User: The target is an aldo/keto reductase family oxidoreductase from Bacillota: MMKMVKLNNGVEMPILGFGVFQVTDLAVAQRAVLDAIKSGYRLIDTAQAYGNEEAVGRAIKQSGIDRKELFITTKLWLTDTGYDATKKAFQASLKRLQLDYIDLYLIHQPWGDVHGSWRAMEDLYREGKIRAIGFGSNRP

The starting antibody Fv, numbered sequentially along each chain, is: VH: QVQLVQSGAEVKKPGASVKVSCKASGYTFTSFAIHWVRQAPGQGLEWMGYIVPRFGQAKYNEKFKGKATMTSDTSASTAYMELSSLRSDDTAVYYCARFAGTDYKGLAYWGQGTTVTVSS VL: DIVMTQSPSTLSASVGDRVTITCKASQSVYSRLAWYQQKPGKAPKLLISDATRLQSGVPSRFSGSGSGTEFTLTISSLQPDDFATYFCQQYDYESSTFGQGTKLEIK

Model: All structures and binding changes here are computed predictions, unconfirmed by measurement.

User: The first candidate combines heavy-chain Q57D, T102S and K105D. Q57 contacts target Y125 and R131, T102 contacts target K87 and E127, and K105 forms salt bridges with target D123 and E127. Help, hindrance or neither?

Model: A large predicted hindrance, with no reliable pose. Aspartate at 105 may repel the target's acidic pair, though the replacements' effects cannot be separated.

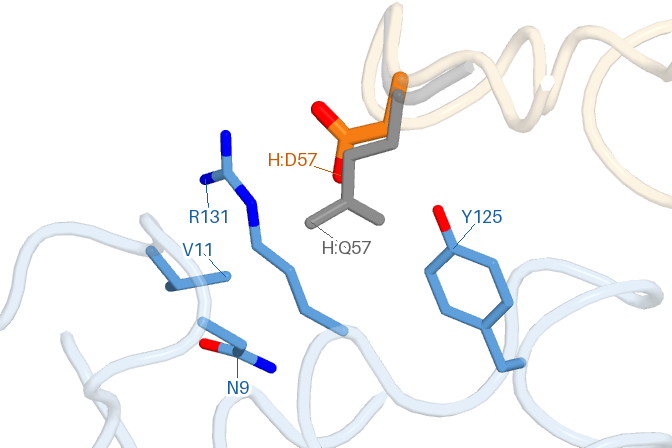
Heavy-chain Q57D near target Y125 and R131, with the old side chain gray, the new orange and target residues blue. Throughout, dashed lines are the polar contacts of just the one model drawn; the text goes by what most predictions agree on, which may be fewer bonds.

User: Light-chain S96 has no steady target contact. Should I prioritize S96W?

Model: Yes, predicted binding rises. Tryptophan rests against target R126, plausibly because its broad ring reaches an arginine that serine cannot. Elsewhere, light-chain D92 gains hydrogen bonds to target H115 and R119, while some packing is lost. S96W carries forward.

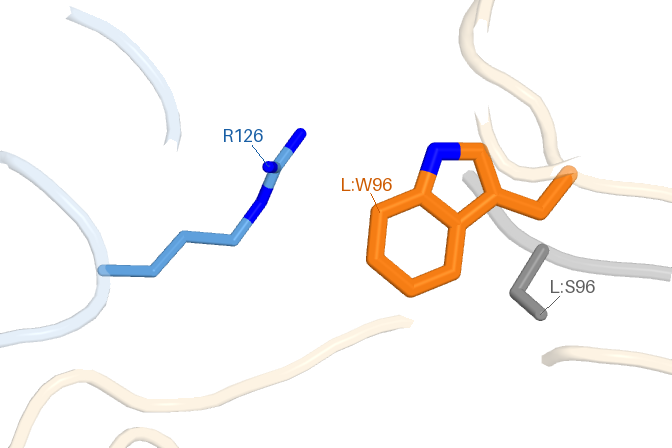
Light-chain S96W with target R126.

User: Does heavy-chain K105W, replacing the lysine paired with target D123 and E127, weaken or strengthen the grip?

Model: It greatly weakens the predicted grip relative to the best design so far. The pose is uncertain, but losing the charge and adding bulk probably both suit this acidic patch poorly.

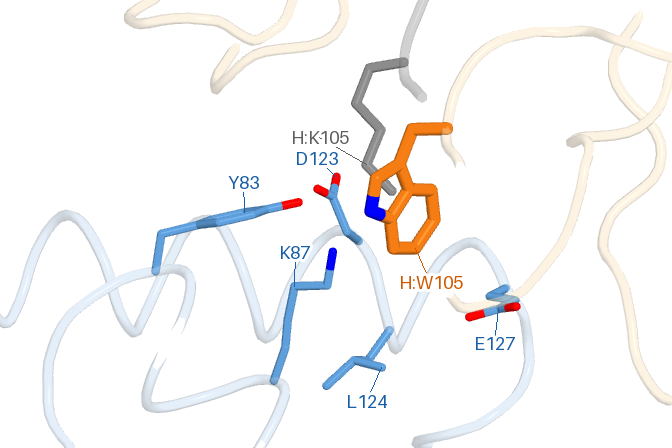
Heavy-chain K105W with target K87, D123 and E127.

User: Heavy-chain A33 lies against target R126, and their backbones share a hydrogen bond. What is your verdict on A33H?

Model: A major hindrance in the predictions, which settle on no clear pose. Such a close backbone approach may leave no room for a ring.

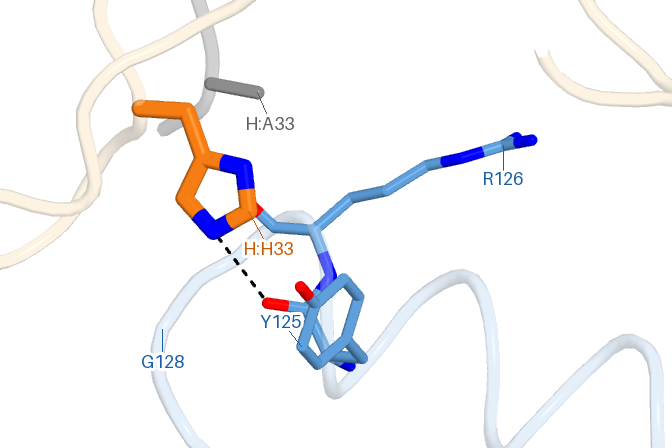
Heavy-chain A33H with target Y125, R126 and G128.

User: Heavy-chain R54 touches target G128 and hydrogen-bonds to its backbone. Is R54W worth prioritizing?

Model: No, expected binding falls sharply. The new contacts are unclear, but rigid tryptophan probably cannot reproduce the flexible arginine's hydrogen bond.

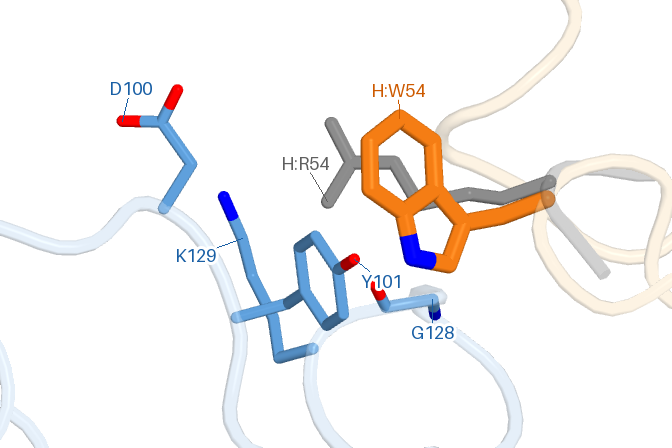
Heavy-chain R54W, overlaid on the earlier pose, with target Y101 and G128.

User: Heavy-chain F32 grazes target R126 and E127, while light-chain R32 forms a salt bridge with target D123. How do heavy-chain F32Y and R54M plus light-chain R32Y affect the grip?

Model: The modelled grip is far weaker, with no dependable pose. Losing both arginines' polar contacts, to target G128 and D123, is a plausible cause, though no replacement is isolated.

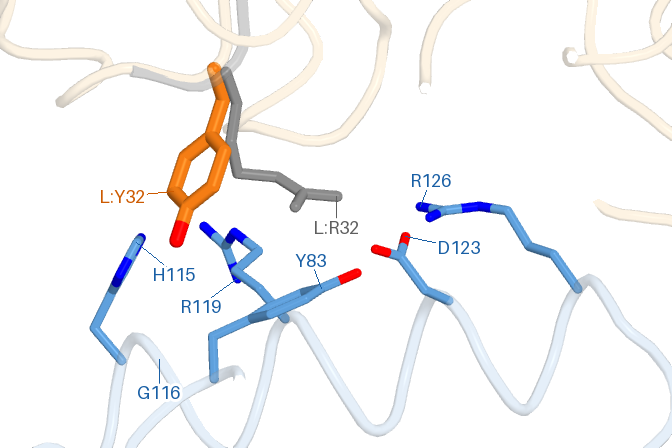
Light-chain R32Y, overlaid on the earlier pose, with target R119, D123 and R126.

User: Do heavy-chain Y50R and F55V with light-chain Y30R help or hinder? Y50 meets target Y125 and R126, F55 meets target Y101, G128 and R131, and Y30 meets target H115.

Model: They are predicted to hinder severely, leaving the placement uncertain. Removing three aromatic rings probably costs packing, and the added positive charge may oppose the target's arginines.

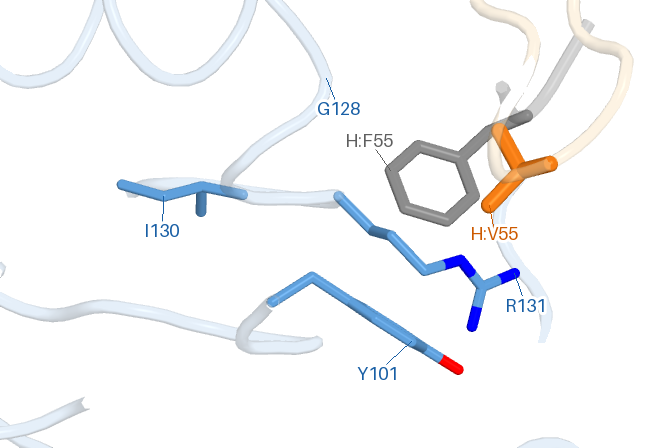
Heavy-chain F55V with target Y101, G128, I130 and R131.

User: Should I prioritize heavy-chain T30I, Y104S and A108G together? T30 only brushes target E127 and G128, and the others make no consistent contact.

Model: Yes, computed binding improves, and all three join the best design so far. I30 remains marginal, and S104 and G108 still lack steady contacts. Heavy-chain R54 gains packing against target Y101, while heavy-chain V52 loses it against target R126. These contacts do not explain the gain.

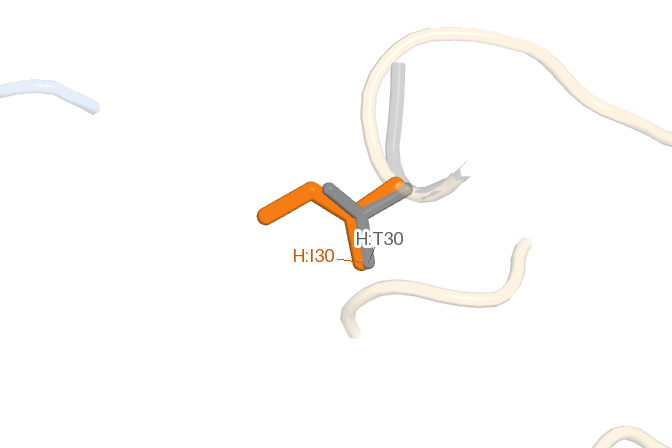
Heavy-chain T30I, with no target residue close enough to draw.

User: Do heavy-chain S31H, V52Y and K105H tighten or loosen the grip? S31 skims target E127, V52 rests on target Y125, and K105 pairs with target D123 and E127.

Model: They loosen the predicted grip greatly, and no trustworthy pose emerges. Mostly neutral histidine would be a poor partner for those acids, though the larger residues at 31 and 52 may also crowd the interface.

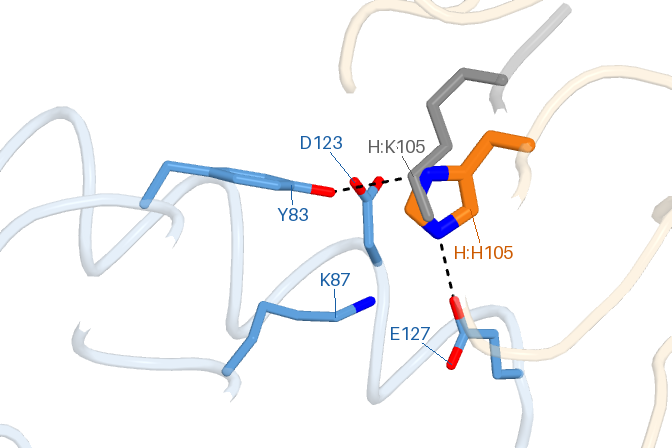
Heavy-chain K105H with target K87, D123 and E127.

User: Heavy-chain Y50 lies against target Y125 and R126. What is the verdict on Y50L alone?

Model: A large computed hindrance, with the pose unresolved. Leucine is hydrophobic too, so tyrosine's flat ring, reach or hydroxyl seems to matter.

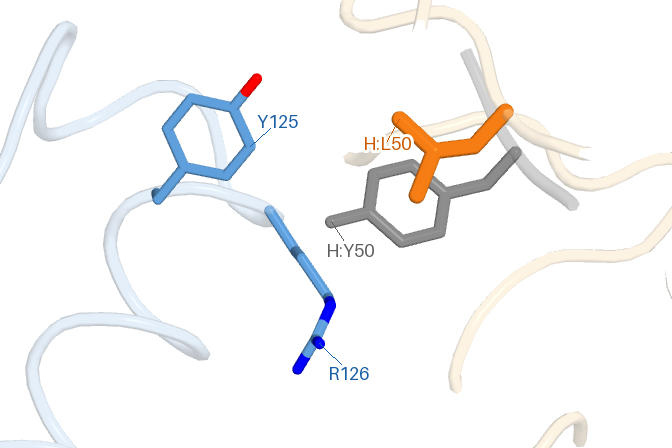
Heavy-chain Y50L with target Y125 and R126.

User: Does heavy-chain F32H with light-chain Y93D and E94D deserve priority? F32 grazes target R126 and E127, Y93 grazes target R119, and E94 forms a salt bridge with target R126.

Model: No, predicted binding falls. H32 and D93 keep the faint contacts, but D94 loses the salt bridge, perhaps because aspartate is shorter. Heavy-chain K105 also stops packing against target D123. Any of the replacements could contribute.

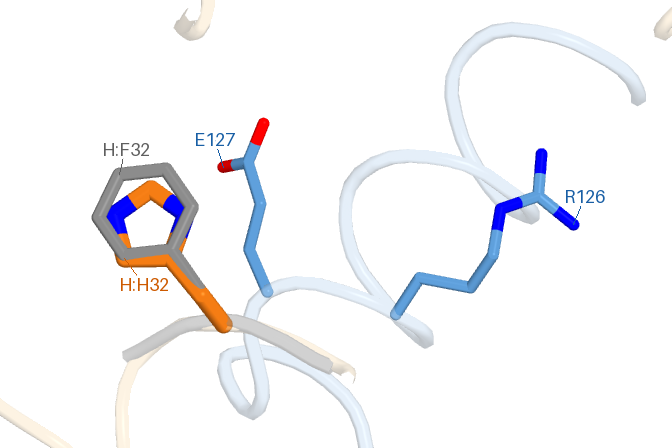
Heavy-chain F32H with target R126 and E127.

User: Do heavy-chain A33W, R54K and T102R weaken or strengthen the grip? A33 holds target R126, R54 contacts target Y101 and G128, and T102 contacts target K87 and E127.

Model: They weaken it greatly in the predictions, without a convincing pose. Tryptophan may crowd position 33, as suspected for histidine, but the other replacements could also disrupt hydrogen bonds.

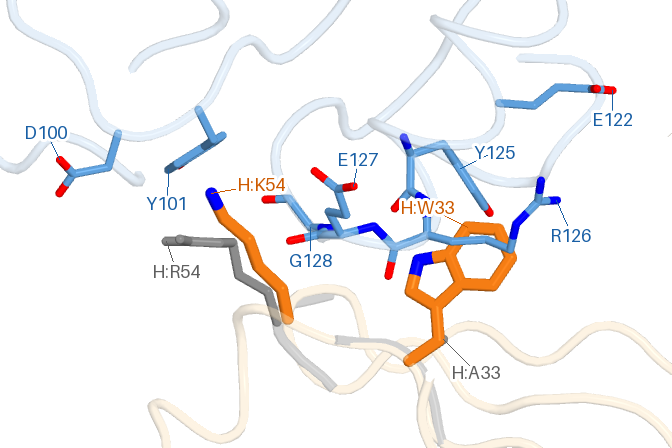
Heavy-chain A33W and R54K, overlaid on the earlier pose, with target Y101, R126 and G128.

User: Heavy-chain F99 makes no lasting target contact. Is F99E a help, a hindrance or neither?

Model: A predicted help, and it carries forward. Glutamate forms a salt bridge with target R126. The bridges from light-chain E94 to target R126 and from heavy-chain K105 to target D123 disappear, suggesting that the new pairing is placed well enough to outweigh them.

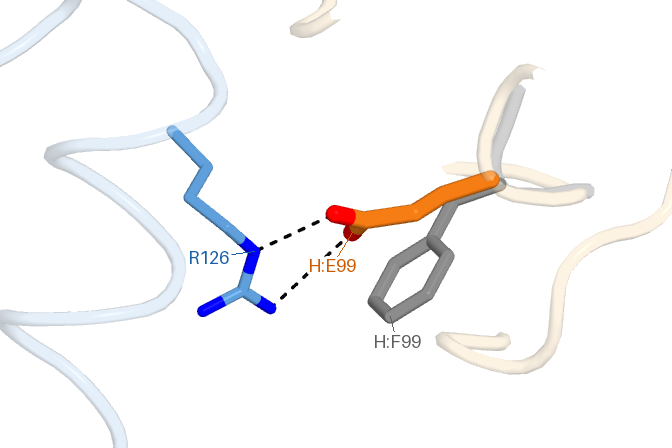
Heavy-chain F99E with target R126.

User: Heavy-chain F55 nestles against target Y101, G128, I130 and R131. Should I prioritize F55L?

Model: No, expected binding drops steeply. Leucine touches target Y125 and R131 instead, and heavy-chain Q57 loses its packing and hydrogen bond to those residues. The phenyl ring probably fills this loop surface while helping position Q57.

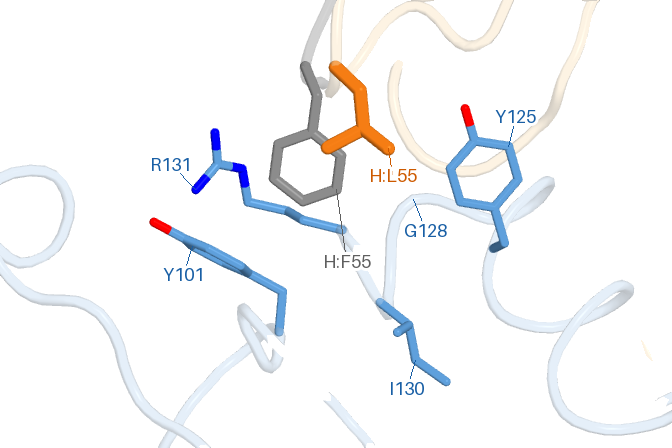
Heavy-chain F55L with target Y101, Y125, G128, I130 and R131.

User: Light-chain Y93 only brushes target R119. Does Y93P weaken or strengthen the grip?

Model: Neither, the predicted grip is essentially unchanged. Proline makes no steady contact, suggesting the tyrosine contributes little. The best design so far keeps Y93.

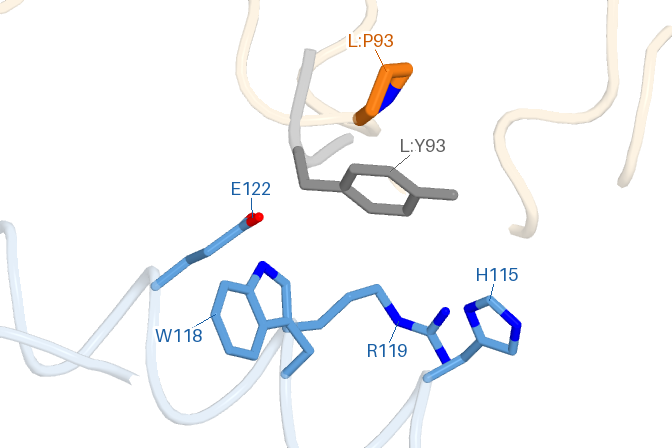
Light-chain Y93P with target R119 and E122.

User: Which design is best overall?

Model: The one with light-chain S96W and heavy-chain T30I, F99E, Y104S and A108G. It has a confidently modelled interface and is predicted to bind far better than the start: VH: QVQLVQSGAEVKKPGASVKVSCKASGYTFISFAIHWVRQAPGQGLEWMGYIVPRFGQAKYNEKFKGKATMTSDTSASTAYMELSSLRSDDTAVYYCAREAGTDSKGLGYWGQGTTVTVSS VL: DIVMTQSPSTLSASVGDRVTITCKASQSVYSRLAWYQQKPGKAPKLLISDATRLQSGVPSRFSGSGSGTEFTLTISSLQPDDFATYFCQQYDYESWTFGQGTKLEIK

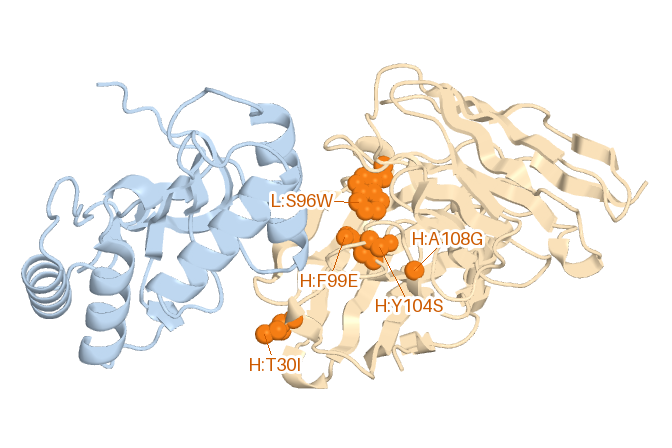
The final complex, with the target pale blue, the binder pale orange and side chains that differ from the start as orange spheres.

User: What does this target want from a binder?

Model: The predictions favor surrounding target R126 with aromatic rings at heavy-chain Y50 and light-chain W96, an acid at heavy-chain E99, and a small heavy-chain A33 that lets the backbones meet. Along target Y125 and the neighboring loop, they favor the ring of heavy-chain F55, flanked by heavy-chain R54 and Q57 bonding to the backbone of target G128 and R131.

They also favor matched charges: heavy-chain K105 with target E127, light-chain R32 with target D123, and light-chain D92 with target R119, although those light-chain contributions are not isolated. On the heavy chain, they argue against bulk at 33, leucine at 50 or 55, tryptophan at 54, and giving up the positive charge at 105.